Biochemist: The target is a single-stranded DNA-binding protein from Comamonadaceae, possibly just one domain: MIDALISGRIRGAVTVRTSKNGKPFAAWRIATTDKNGDGVLCSCIAFSTTAIDAVQRLSDGDSLAVSGEAAINAWQGNDGLQRQGLDVLAHAVLTAYHLGRKRKGSEPPQDDREGGAT

The starting binder is a nanobody, numbered sequentially along its chain: DVQLVESGGGLVQPGGSLRLSCAASGRTSRIILMGWFRQAPGKAREFVVAISRRGRIYDAVSLEGRFTISRDNAKNTVYLQINSLRPEDTAVYYCASISFRSSPSGNLEELSEYWGQGTLVTVSS

Structure prediction before any mutation:
């Protein structure tokens, strides 16, 4: 069993489906690299409303991090070379917007309550 | 490379219970999410419930707690316990594995990579 924290950039479109008879979900891909600089493609799905809301605002090339359950996926490319990637069931999504808002939000001195006073 | 085999369907009376099984074989290490869909006569196939390897459950909002899913990772088997059966639960129940690689813009059904052949549940009045 693999649990992963992955950071990278959206590759391609983010798909969000909401149907009368189905459970809403988002699907997207993340391009990242391993420690050797080799490209790794991650295919992601999320079902939580919070994760869907975070990722649906993103476009190709946008930065994010995800955490979730992962599996190694391997296939043979059209050139005959073995290729590897990750399938990720995302439980949490963090975007550059979320990180930027938290890190740039130097607030005037106020009590230690987070977010609840606004 | 993955085969899914359902079992446990049959004829039951209203208020009864039934346990469906879905055994996965082949390259099952790639399957993070397994679940159940159903198709009633004359209706579109609809999502029922899914479970991850970690036991996270993703259910349709209309299940009212009558459906209980569980997973035995050692046996690569998913179980669906259906309690308090009603005539509207009559359907062919399909086991599916949800693939992450083939998601062009579809619903959960379009994301599913491997399907069983289905098992019929009939709730007779």
């Amino acid at each position: 069993m693999i649990d992963a924290l992955i950071s990278g950039r959206i590759r391609g479109a983010v798909t969000v489906r909401t149907s009368k008879n189905g459970k809403p979900f988002a699907a997207w891909r993340i391009a990242t690299t391993d420690k050797n600089g080799d490209g790794v493609l991650c295919s992601c799905i999320a079902f939580s409303t919070t994760a869907i809301d975070a990722v649906q605002r993103l476009s190709d090339g946008d930065s994010l991090a995800v955490s979730g359950e992962a599996a190694i996926n391997a296939w043979q490319g059209n050139d005959g070379l073995q290729r590897q990637g990750l399938d990720v069931l995302a439980h949490a999504v963090l975007t550059a917007y979320h990180l930027g808002r938290k890190r740039k939000g130097s607030e005037p001195p106020q009590d230690d309550r987070e977010g609840g006073a606004t | 490379d993955v085969q899914l085999v359902e079992s446990g369907g049959g004829l039951v009376q209203p208020g009864g219970s039934l346990r469906l099984s879905c055994a996965a074989s082949g390259r099952t290490s790639r399957i993070i999410l397994m679940g159940w869909f159903r198709q009633a006569p004359g209706k579109a196939r609809e999502f029922v419930v899914a479970i991850s390897r970690r036991g996270r459950i993703y259910d349709a909002v209309s299940l009212e707690g009558r459906f209980t899913i569980s997973r035995d990772n050692a046996k690569n088997t998913v179980y669906l316990q259906i309690n308090s059966l009603r005539p509207e639960d009559t359907a062919v129940y399909y086991c599916a594995s949800i693939s992450f690689r083939s998601s062009p813009s579809g619903n959960l059904e379009e994301l599913s990579e491997y399907w069983g052949q289905g098992t019929l549940v009939t709730v007779s009045s």

Structural biologist: All structures and effects here are computed predictions, and real binding may differ.

Biochemist: What happens to affinity when R54→G is introduced into the binder's CDR2?

Structural biologist: Predicted affinity falls, so the starting design remains our reference. R54 forms a salt bridge with the target's D3, rests against its M1 and E69, and hydrogen-bonds to E69 through the backbone. The variant cannot be placed reliably, but glycine presumably gives up a positive charge well suited to this acidic patch.

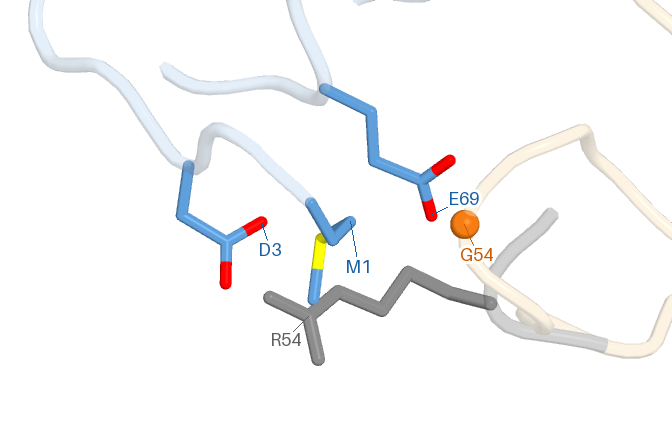
R54→G near the target's M1, D3 and E69, with the old side chain in gray, the new in orange and target residues in blue. Each close-up shows one of several predicted models, with close polar atoms joined by dashes; the discussion ignores those that don't recur across predictions.

Biochemist: R101→V/L111→F, both in CDR3: keep or toss?

Structural biologist: Toss; modelled binding worsens. R101 lies against the target's N73, and L111 against its hydrophobic F25 and I45. Valine may lack the reach, or phenylalanine may be too bulky. With paired mutations and an uncertain pose, neither can be singled out.

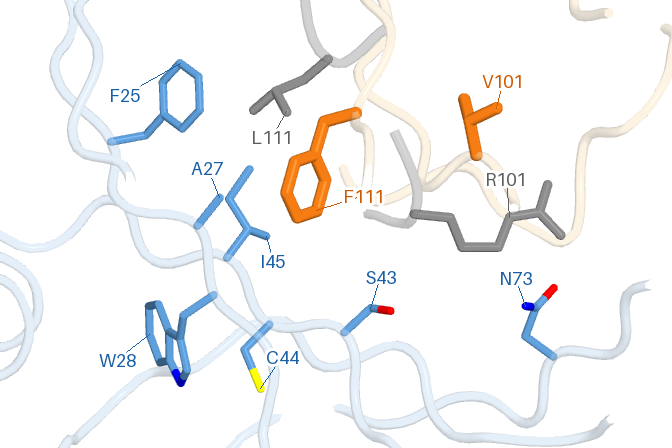
R101→V/L111→F with nearby target residues, including F25, I45 and N73.

Biochemist: Would S52→H/N107→Y hurt how this binder sticks?

Structural biologist: Yes, it's predicted to hurt badly. S52 in CDR2 hydrogen-bonds to the target's E69, while N107 in CDR3 only grazes its R17 and F25. No dependable pose emerges. Histidine might disrupt a bond sized for serine, though the tyrosine could also be responsible.

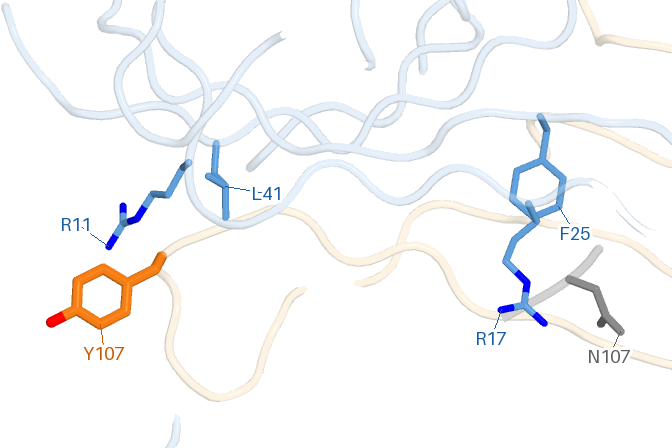
N107→Y overlaid on the reference pose, near the target's R11, R17, F25 and L41.

Biochemist: What is the expected affinity change for F100→G in CDR3?

Structural biologist: An increase, making this the new reference. F100 lies across the target's S43 to I45 and D87 to L89, with a backbone hydrogen bond to S43; glycine merely brushes S43. However, the binder's R101 gains a backbone hydrogen bond to the target's R29 and contact with D87, and the binder's I32 trades the target's E69 for V88. Glycine may let the loop settle differently.

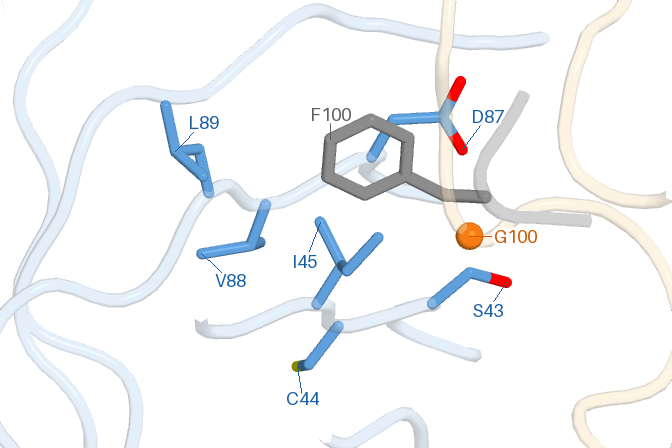
F100→G beside the target's S43, C44, I45, D87, V88 and L89.

Biochemist: With L108→I in CDR3, would the binder hold on more firmly?

Structural biologist: No, much less firmly, according to the prediction. L108 nestles against the target's F25 and F47, and the variant has no trustworthy pose. Isoleucine is similarly hydrophobic but branches nearer the backbone, which may fit poorly with the loop as it currently sits.

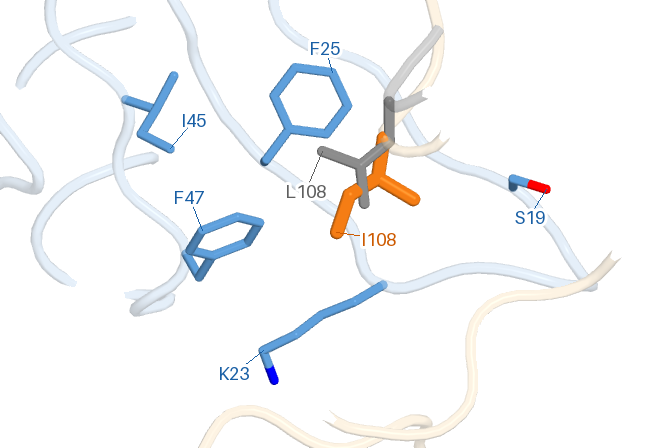
L108→I near the target's S19, K23, F25, I45 and F47.

Biochemist: Does S52→L/S99→V reduce binding?

Structural biologist: Yes, predicted binding drops sharply, and the placement is uncertain. Leucine cannot make S52's side-chain hydrogen bond to the target's E69, and valine replaces a CDR3 serine that skims the target's D87. Both steps replacing S52 suggest a preference for serine, but each includes another mutation.

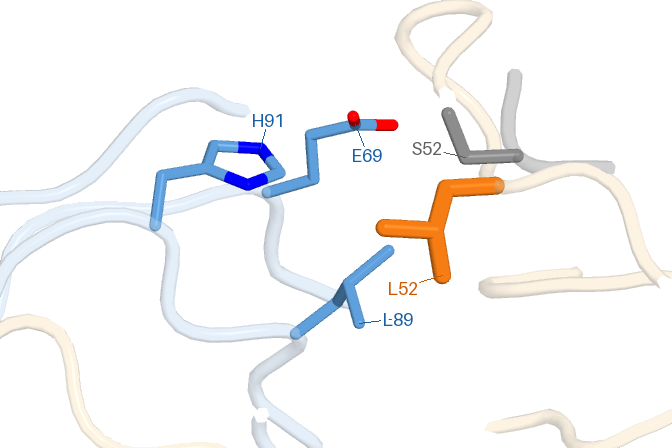
S52→L overlaid on the reference pose, near the target's E69, L89 and H91.

Biochemist: What does S103→F in CDR3 do to affinity?

Structural biologist: Computed affinity falls. S103 has only glancing contact with the target's R29, so there is little direct interaction to lose. A large ring might crowd the loop, but without a reliable pose the contacts don't explain the result.

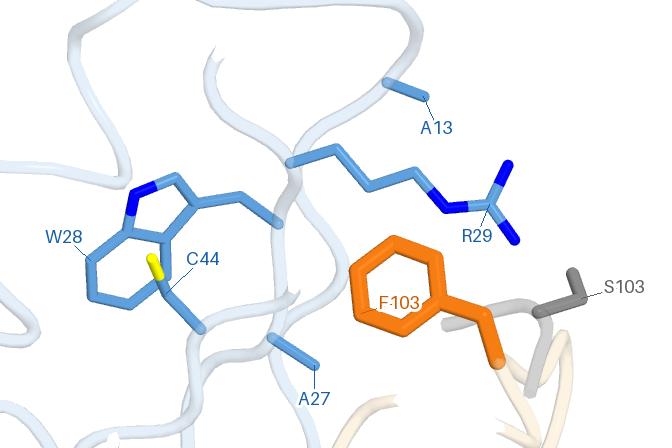
S103→F near the target's A13, A27, W28, R29 and C44.

Biochemist: G106→E, also in CDR3: keep or toss?

Structural biologist: Either; predicted binding is about the same, and the reference retains glycine. G106 skirts the target's R17 and F25, whereas glutamate rests against R17, though without a salt bridge. The binder's E46 gains a hydrogen bond to the target's N21, while the binder's S105 loses its backbone bond to R17. These may offset each other.

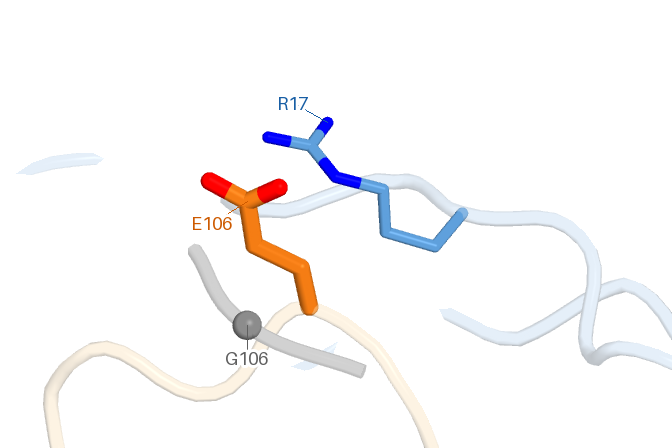
G106→E beside the target's R17.

Biochemist: Would S99→A on its own hurt binding?

Structural biologist: Yes, it's predicted to hurt. Serine and alanine both only graze the target's D87, but the binder's R101 loses its backbone hydrogen bond to the target's R29 and its contacts with N73 and D87. The serine hydroxyl may help shape CDR3, which would also fit the earlier result involving valine.

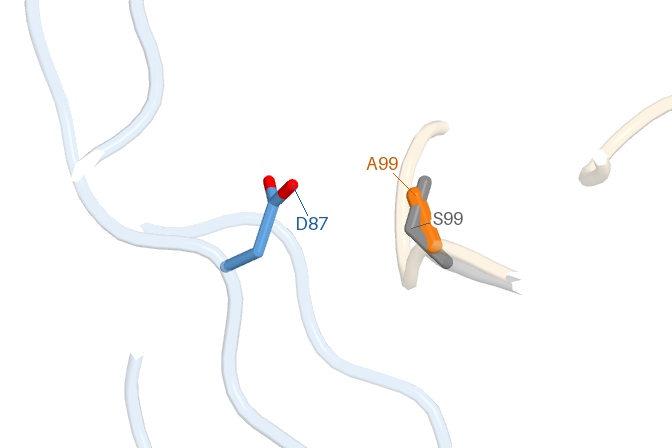
S99→A beside the target's D87.

Biochemist: What affinity change is expected for I32→L/R56→Y?

Structural biologist: None to speak of, so the reference stands. In CDR1, leucine covers the same target residues as isoleucine: A70, A71 and D87 to L89. In CDR2, tyrosine keeps R56's contact with the target's H91 but not its hydrogen bond. Elsewhere, the binder's R101 loses its bond to the target's R29, and its L111 leaves the target's I45. Those losses may be balanced by the binder's E113 escaping the like charge of the target's D87.

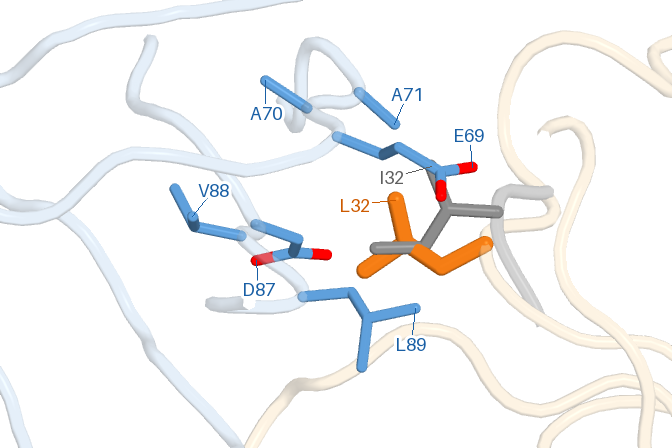
I32→L against the target's E69 to A71 and D87 to L89.

Biochemist: Would R53→G in CDR2 give the binder a firmer hold?

Structural biologist: Yes, firmer in the model, and this becomes the reference. R53 hydrogen-bonds to the target's E69 through its backbone, while glycine just brushes M1 and E69. The binder's R101 also loses a hydrogen bond to the target's N73. The contacts don't account for the gain; perhaps shedding a long side chain eases the loop's fit.

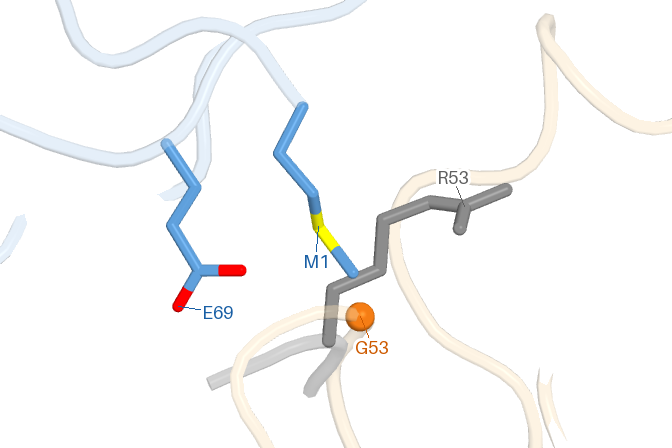
R53→G near the target's M1 and E69.

Biochemist: Does G53→K/R56→T reduce binding?

Structural biologist: Yes, the predicted loss is large. Lysine, like glycine, makes only faint contact with the target's M1 and E69. In the reference, R56 forms a salt bridge with E69 and both touches and hydrogen-bonds to the target's H91; threonine retains just a trace of contact with E69. That loss is a plausible cause, but restoring a long side chain at binder position 53 may contribute.

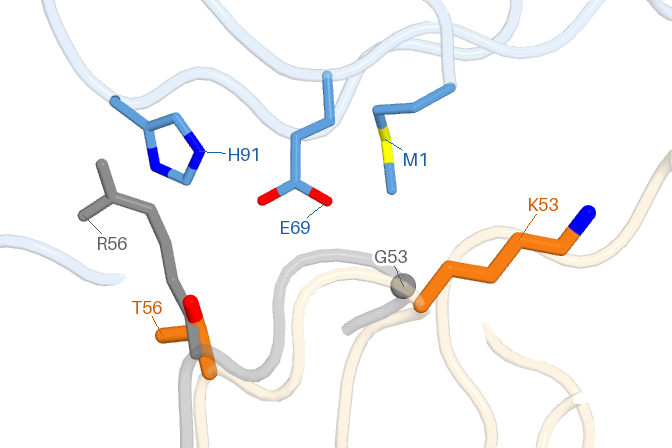
G53→K/R56→T near the target's M1, E69 and H91.

Biochemist: What happens to affinity with S29→G in CDR1?

Structural biologist: Predicted affinity holds steady, and the reference keeps serine. Either residue sits at the fringe of the interface, scarcely reaching the target's A71, so the side chain probably contributes little.

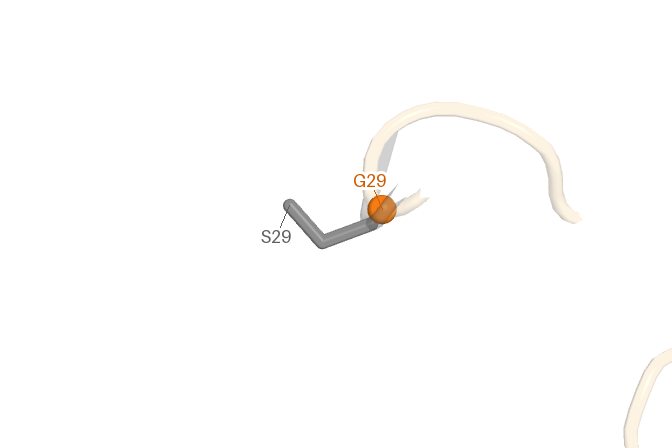
S29→G, with no target residue close enough to be drawn.

Biochemist: L33→A in CDR1: keep or toss?

Structural biologist: Toss; modelled binding is far worse. L33 presses against the target's F47, and the alanine variant has no convincing placement. A lone methyl group probably cannot reach that aromatic ring, leaving a gap in the hydrophobic contact.

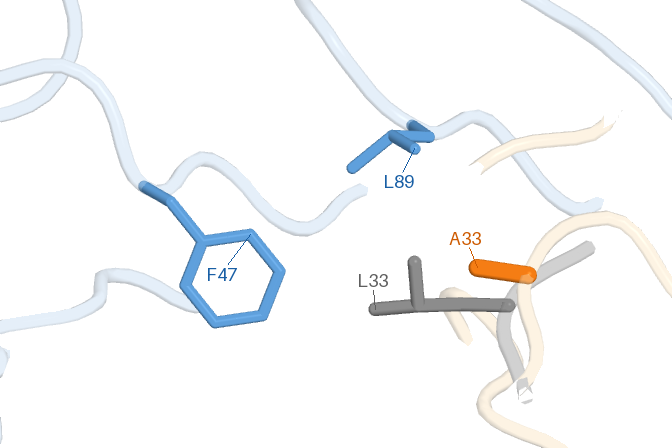
L33→A near the target's F47 and L89.

Biochemist: Would G100→Y/L108→I hurt how the binder sticks?

Structural biologist: No, it's predicted to help, and both mutations enter the reference. Where glycine skimmed the target's S43 to I45, tyrosine lies against S43, I45 and D87 and hydrogen-bonds to the S43 backbone. Isoleucine gives up L108's contacts with the target's K23, F25 and F47 and only grazes R17.

The pose shifts as well. The binder's R30 gains a salt bridge to the target's D87, L33 reaches the target's L89, and Y58 trades that L89 for S48. The binder's I32 leaves the target's A70, and R56 loses its hydrogen bond to H91.

The new pose may explain why isoleucine is now tolerated, and tyrosine's hydroxyl offers bonding that the original phenylalanine lacked. Still, tyrosine never appears alone, so the credit belongs to the pair.

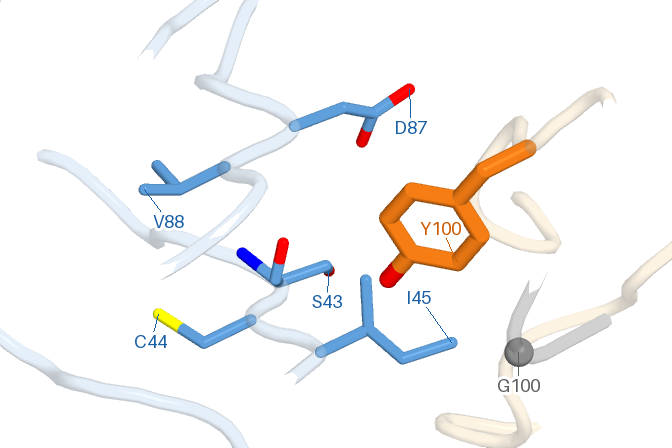
G100→Y with the old binder overlaid on the new pose, near the target's S43 to I45, D87 and V88.

Biochemist: What is the expected affinity change for P104→N in CDR3?

Structural biologist: A large decrease. P104 sits against the target's W75, and the variant's pose is unresolved. Proline suits an aromatic face and stiffens a loop; polar, more flexible asparagine probably sacrifices both advantages.

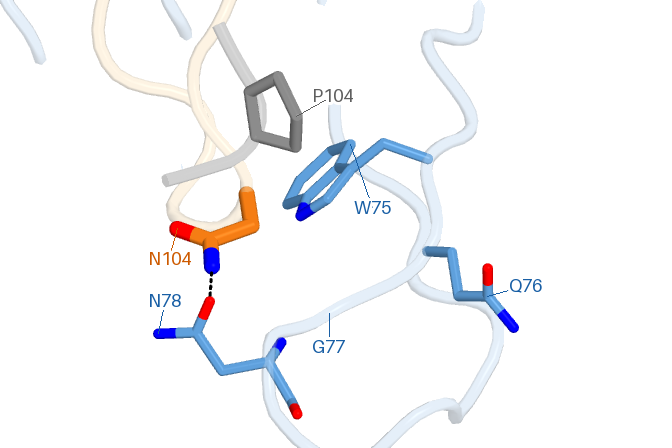
P104→N near the target's W75, Q76, G77 and N78.

Biochemist: Which design comes out best overall?

Structural biologist: The one carrying R53→G/F100→Y/L108→I relative to the start. Its predicted binding is far better, although confidence in the interface is only moderate: DVQLVESGGGLVQPGGSLRLSCAASGRTSRIILMGWFRQAPGKAREFVVAISGRGRIYDAVSLEGRFTISRDNAKNTVYLQINSLRPEDTAVYYCASISYRSSPSGNIEELSEYWGQGTLVTVSS

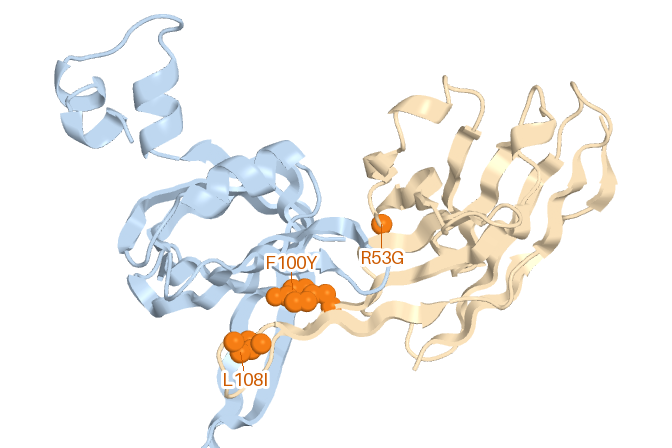
The final complex, with the target in pale blue, the binder in pale orange and side chains that differ from the start as orange spheres.

Biochemist: So what does this target want from a binder?

Structural biologist: The predictions favor hydrophobic cover for its nonpolar surfaces: binder L33 on the target's F47 and L89, I32 on L89, L111 on F25 and I45, and P104 on W75. Its acidic residues suit positive or hydrogen-bonding partners: binder R54 at D3, S52 at E69, and R30 and S102 at D87. Binder R101 bonds to the target's N73, and long or aromatic side chains at binder positions 56 and 58 reach its H91.

Loop shape seems to matter too. The predictions favor glycine at binder position 53, serine at 99, and tyrosine at 100 together with isoleucine at 108. They disfavor trimming L33 or R54, swapping P104 for asparagine, putting phenylalanine at 103, or introducing I108 alone. Replacing S52 and shortening R56 also look risky, though that evidence comes only from paired mutations.